# Mutating a minibinder against CbiX

The target was the bacterial cobalamin biosynthesis protein CbiX.

Target sequence: MKALLIIAHGSRRHQSNDEVTNIAKQIRTCEEHDFDIVESAFLELAETLIPTGIERCIKSGAKEIIVVPYFLNSGTHVTKDIPEIISAQKSLYPDINITLTRHLGASPVMLDLILQTASDTVIN

Starting binder: SMEDMLRAMRAMLDAMKAMLRAMRRRRRESGEEDEEADEAEEALSHARMRLDIRYYKLLAKYKAAQ

Computed backbone of the complex, before any changes:
Amino acid sequence: MKALLIIAHGSRRHQSNDEVTNIAKQIRTCEEHDFDIVESAFLELAETLIPTGIERCIKSGAKEIIVVPYFLNSGTHVTKDIPEIISAQKSLYPDINITLTRHLGASPVMLDLILQTASDTVIN
Amino acid sequence: SMEDMLRAMRAMLDAMKAMLRAMRRRRRESGEEDEEADEAEEALSHARMRLDIRYYKLLAKYKAAQ
Repeated sequence: MKALLIIAHGSRRHQSNDEVTNIAKQIRTCEEHDFDIVESAFLELAETLIPTGIERCIKSGAKEIIVVPYFLNSGTHVTKDIPEIISAQKSLYPDINITLTRHLGASPVMLDLILQTASDTVIN
Repeated sequence: SMEDMLRAMRAMLDAMKAMLRAMRRRRRESGEEDEEADEAEEALSHARMRLDIRYYKLLAKYKAAQ
């Protein structure tokens, strides 16, 4: 089974965390992807921390976990903290294929997303 | 021992998580903004994150040696 784990920084404002959790929930209801499991987790300031999110994916039957950082910019969390956490998790679960992708802000489609979003504001 | 150190780190991490939950509950119950309390919660959260990283690195080394 293949899991998608969306990870974010976390916020004291639960509404911010709920936005990320709701994205994972919406992806679960989509039919046009290859993920059997979709979870979210946070680096800080939330109940579900990244190691817990990985463990949930594994307990749900994942043999492959694609970890996507929900970050627009690369800071210390994207360049150091998250890679260190993932490296430790890989060592703990050698039979699980855990892959850390580039953060969302580094995605090649970010330019199109910005321009499309700018266009949408004219509609309302 | 390594096992004793891991156990102590886990206990400290659990205590820090419990403190963070209590701080969050207290602020929700009060309903008011408190900048000093916010800063304290963020600082504790960051310290907990750094310890968690060290814990899992050490745990991985320990299990690899077993």

All structures and changes in binding were computed, and none was confirmed by measurement.

## The middle of helix 2

Under E41D+R48F, the interface was predicted to become weaker. On binder helix 2, Glu41 had rested against target Arg12, while Arg48 had hydrogen-bonded to the target's Leu43 backbone and leaned on its Leu49. Neither replacement held a steady contact, so either could have been responsible. The starting binder remained the best design so far.

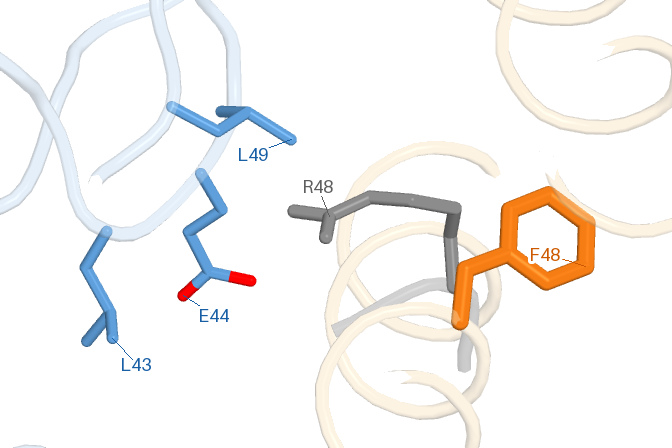
R48F beside target Leu43, Glu44 and Leu49, with the old side chain gray, the new one orange and target residues blue. Only one of the repeated predictions is pictured each time, with dashes for its possible hydrogen bonds; only those that persist from model to model count as bonds in the text.

As a result of I53M, predicted affinity increased, and the mutation was kept. Methionine met the same target residues as isoleucine: Asp81, Glu84 and Ile85. Nearby, binder Arg48 moved its hydrogen bonding to the backbone of target Ala46 and Glu47, and binder Asp52 reached target Leu49, though some other contacts were lost. The flexible, unbranched side chain may have let helix 2 settle differently.

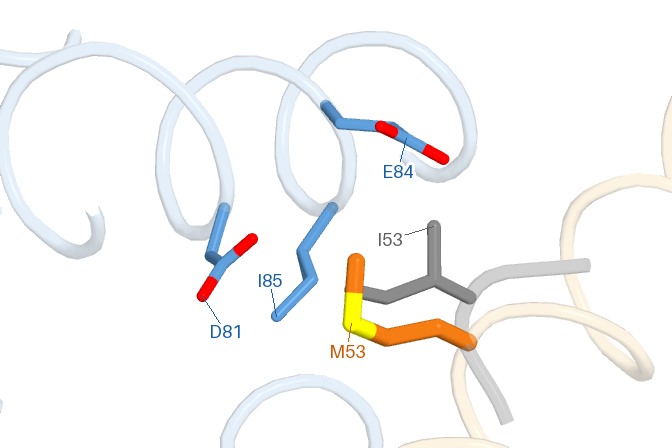
I53M with target Asp81, Glu84 and Ile85.

## Where the two helices meet the target

Variant R27E+R48P behaved in the prediction as a severely compromised binder and was discarded. It could not be placed reliably on the target. Binder Arg27, on helix 1, had sat near target Arg12, so an acid there looked reasonable. Proline at 48, however, removed arginine's hydrogen-bonding group and probably distorted helix 2.

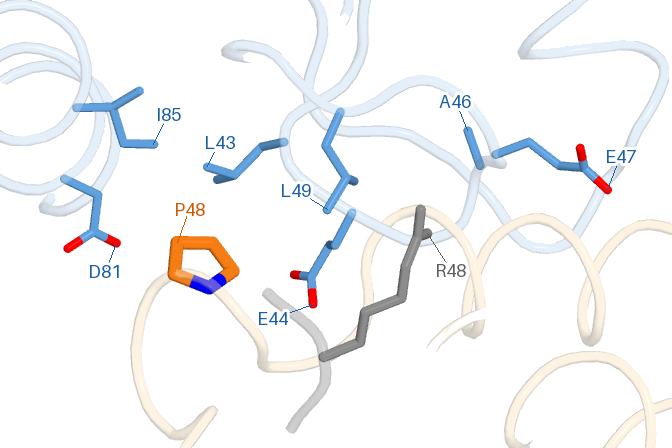
R48P laid onto the earlier design's pose, with target residues including Ala46, Glu47 and Leu49.

In the R48P+D52S variant, the modelled interaction was greatly weakened, and this pair was dropped too. Both original side chains had touched target Leu49, and no dependable binding arrangement emerged without them. Proline, which lacks the backbone hydrogen a helix needs, was again the likely culprit, although the step did not isolate it.

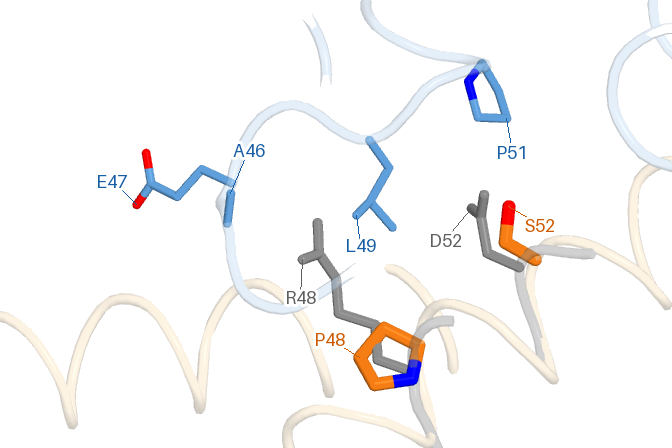
R48P+D52S near target Ala46, Glu47, Leu49 and Pro51.

Under R27W+D38E, the computed interface became weaker than that of the best design so far. Tryptophan removed a positive charge from beside target Arg12 but found no lasting contact, while binder Glu38 kept the packing and salt bridge that aspartate had made with that arginine. The contacts did not explain the loss.

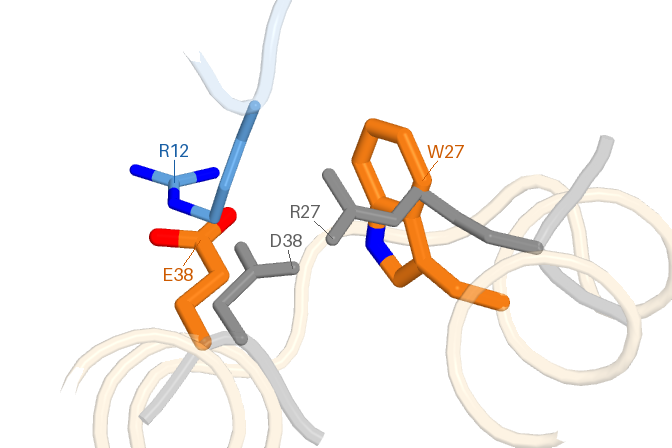
R27W+D38E around target Arg12.

As a result of R48N+L59G, predicted affinity fell sharply. Binder Arg48 had engaged the target loop from Ala46 to Leu49, and binder Leu59, late in helix 2, had lain against target Leu92. The variant's position was uncertain, but asparagine has less reach, and glycine both removes a hydrophobic side chain and tends to loosen helices. Neither was retained.

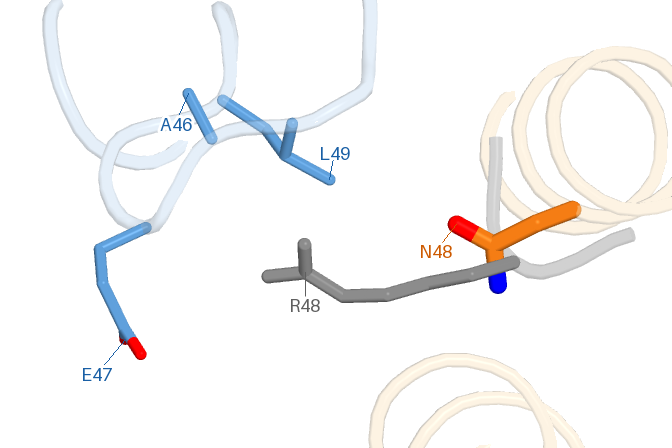
R48N beside target Ala46, Glu47 and Leu49.

Variant R24I+Y56L was modelled as a much poorer binder, leaving I53M alone as the best design so far. Binder Arg24 had only grazed target His14 and Leu45, whereas binder Tyr56 had packed against target Pro51 and Leu92 and hydrogen-bonded to Glu55. Losing that ring and hydroxyl seemed the likelier cause, though the variant gave no trustworthy complex to inspect.

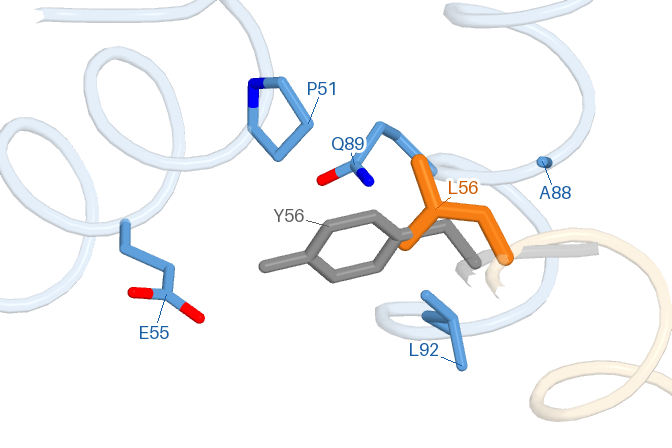
Y56L among target Pro51, Glu55, Ala88, Gln89 and Leu92.

In the R48E+D52S variant, the predicted interaction was strengthened, and both mutations were carried forward. Binder Glu48 gave up arginine's backbone hydrogen bonds but stayed against target Leu49, while Ser52 left that leucine and just brushed target Pro51. On helix 1, Lys17 gained a hydrogen bond to the target's Glu47 backbone, and Arg24 met target Ala46.

The pair may have allowed helix 1 to sit better against this loop. Arginine at 48 was evidently dispensable, which showed the risk of calling a residue essential from double mutants alone.

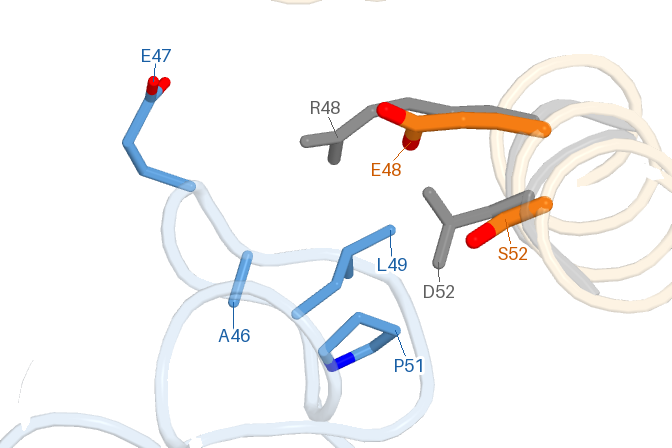
R48E+D52S with target Ala46, Glu47, Leu49 and Pro51.

## Around the target's charged side chains

Under R21P+R27S, the interface was predicted to weaken, so neither was kept. Binder Arg21 had formed a salt bridge with target Glu47, and binder Arg27 by then hydrogen-bonded to the backbone of target Arg12 despite their like charges. The replacements made no stable contacts, and proline may also have bent helix 1.

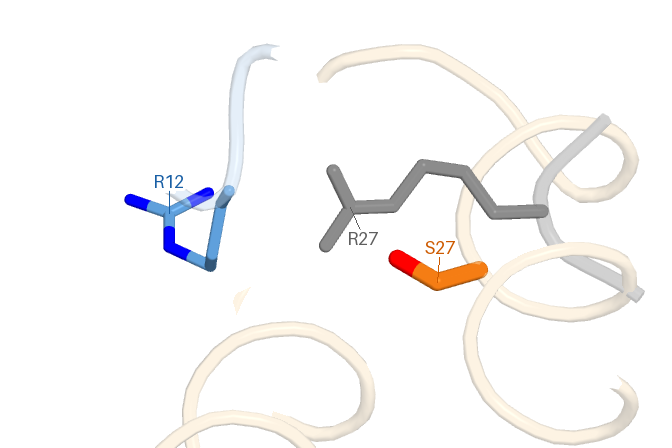
R27S next to target Arg12.

As a result of M49R, computed affinity dropped steeply, and methionine stayed. The arginine on helix 2 still touched target Leu43 and added salt bridges to target Glu44 and Asp81. However, binder Arg50 lost its own bridge to Asp81, and binder Glu41 and Glu42 stopped packing against target Arg12. The new charge may have competed with its neighbor while being costly to bury.

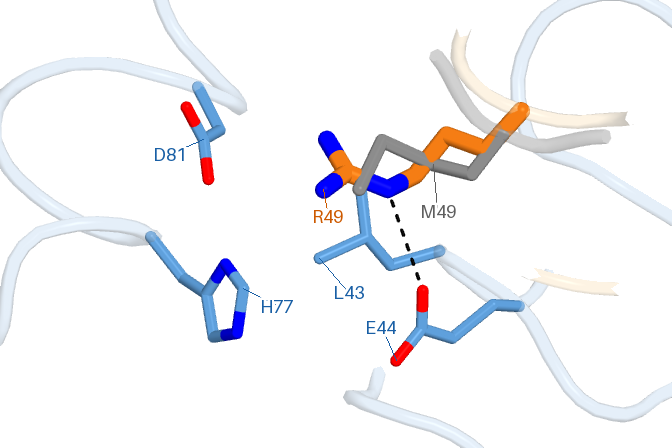
M49R among target Leu43, Glu44, His77 and Asp81.

Variant K17H+M53D was predicted to be a far weaker binder and was set aside. It had no reliable placement. Binder Lys17 had bonded to the target's Glu47 backbone, but the more suspicious change was at 53. Aspartate there would face target Asp81 and Glu84, presumably repelling both while offering little to hydrophobic Ile85.

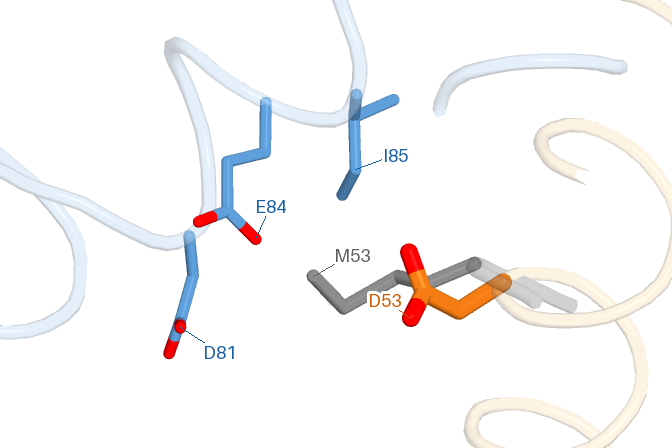
M53D with target Asp81, Glu84 and Ile85.

In the A18G+E41Y variant, the modelled interaction was strengthened, making it the best design so far. Binder position 18, on helix 1, had no steady target contact before or after. Binder Tyr41 kept glutamate's contact with target Arg12 and also reached target Leu45, plausibly because a ring suits both a flat cation and a hydrophobic side chain.

Elsewhere, binder Glu42 met Leu45 and binder Arg24 gained a salt bridge to target Glu47, while binder Lys57 lost its bridge to target Glu84. Tyrosine offered the easier explanation, but it was never tested alone.

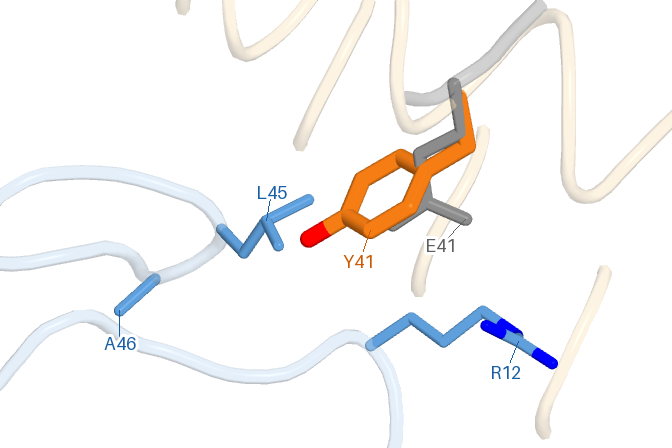
E41Y beside target Arg12, Leu45 and Ala46.

Under M49R+M53I, the predicted interface became weaker, so both methionines remained. Binder Arg49 again paired with target Glu44 and Asp81, and binder Arg50 again lost its bridge. Isoleucine at 53 held target Glu84 and Ile85 but no longer reached Asp81. This fitted the earlier single mutations, which had favored methionine at each site.

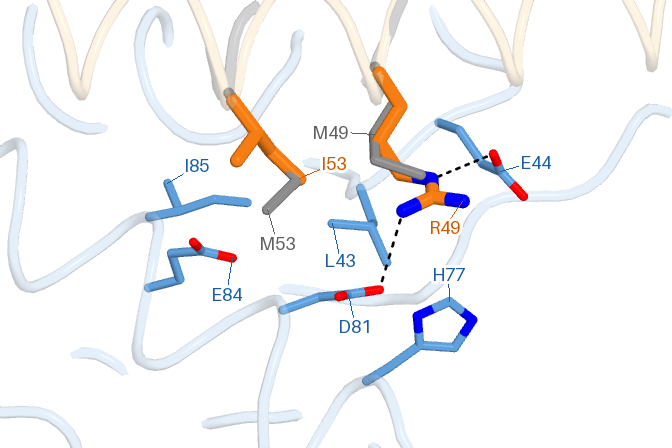
M49R+M53I with target Leu43, Glu44, His77, Asp81, Glu84 and Ile85.

## Beside target Leu49

As a result of K17H, expected affinity decreased, and lysine was retained. By this step, binder Lys17 only skimmed target Glu47, and histidine made similarly faint contact with target Leu49. The effect may have been indirect: binder Glu48 lost its packing with Leu49, Tyr56 its hydrogen bond to target Glu55, and Lys63 its contact with target Leu92.

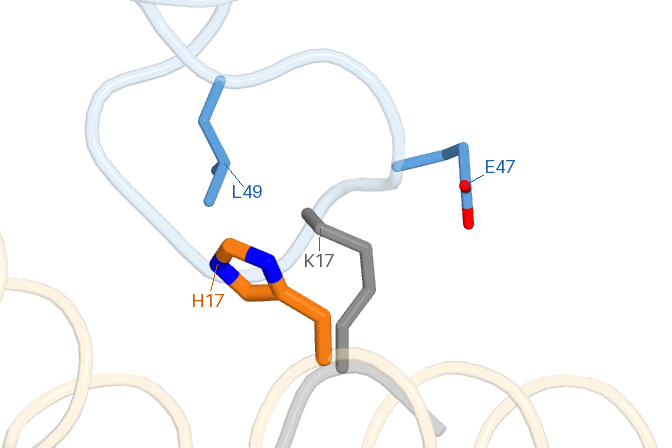
K17H near target Glu47 and Leu49.

Variant E48V was modelled as a poorer binder than the best design so far. Glutamate had lain against target Leu49, which valine hardly reached. Side-chain length probably mattered more here than hydrophobicity, and valine is also less comfortable in a helix.

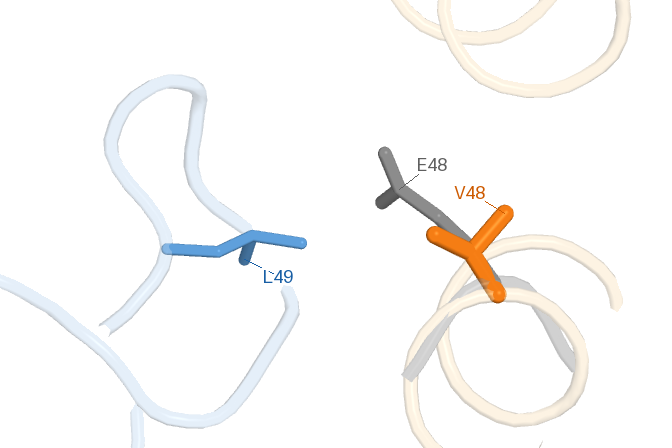
E48V beside target Leu49.

In the E48G+K57Q variant, the computed interaction was greatly weakened, and the pair was rejected. Glycine lost the contact with target Leu49, while binder position 57 stayed at the fringe of target Glu84 and Ala88. Binder Arg24 and Arg27 also stopped packing against target Glu47 and Arg12, respectively, suggesting that a looser helix 2 had unsettled helix 1.

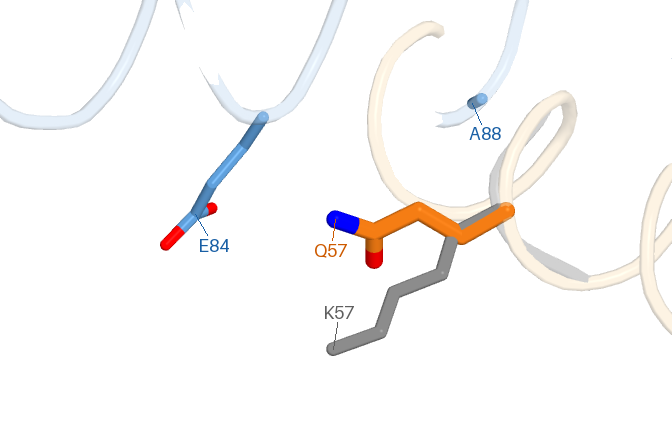
K57Q near target Glu84 and Ala88.

## The whole interface

The best design overall carried A18G+E41Y+R48E+D52S+I53M and was predicted to bind far better than the start, with a confidently modelled interface.

Final sequence: SMEDMLRAMRAMLDAMKGMLRAMRRRRRESGEEDEEADEAYEALSHAEMRLSMRYYKLLAKYKAAQ

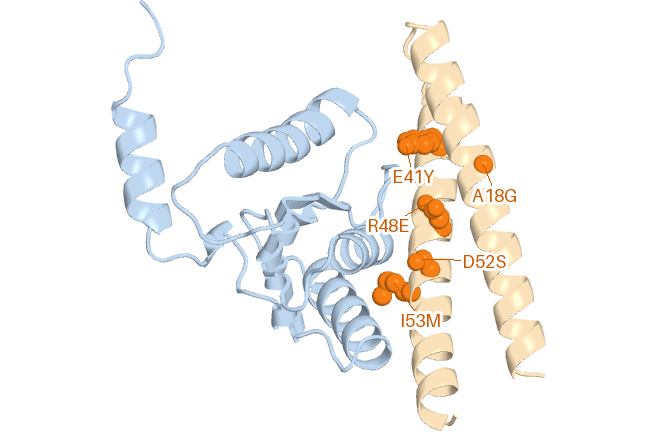
The final complex, with the target pale blue, the binder pale orange and side chains that differ from the start as orange spheres.

The predictions favored a binder whose helix 2 carried most of the interface. Around target Arg12 and Leu45, that meant acids at binder positions 38 and 42, an aromatic Tyr41, and a small Ser45 bonding to the target backbone. In the middle, it meant Glu48 long enough to reach target Leu49, flexible methionines at 49 and 53, and Arg50 paired with target Asp81. Further along, binder Tyr56 spanned target Pro51, Glu55 and Leu92, with binder Leu59, Ala60 and Lys63 gathered around that leucine.

On helix 1, the favored design kept Lys17, along with Arg21 and Arg24 facing target Glu47 and Arg27 at the target's Arg12 backbone. Many of these positions were changed only in pairs or not at all, so their individual needs remained uncertain.

The predictions argued against proline in either helix, glycine at contacting positions, valine at 48 and an acid at 53. They also disfavored arginine at 49, even though it made new salt bridges.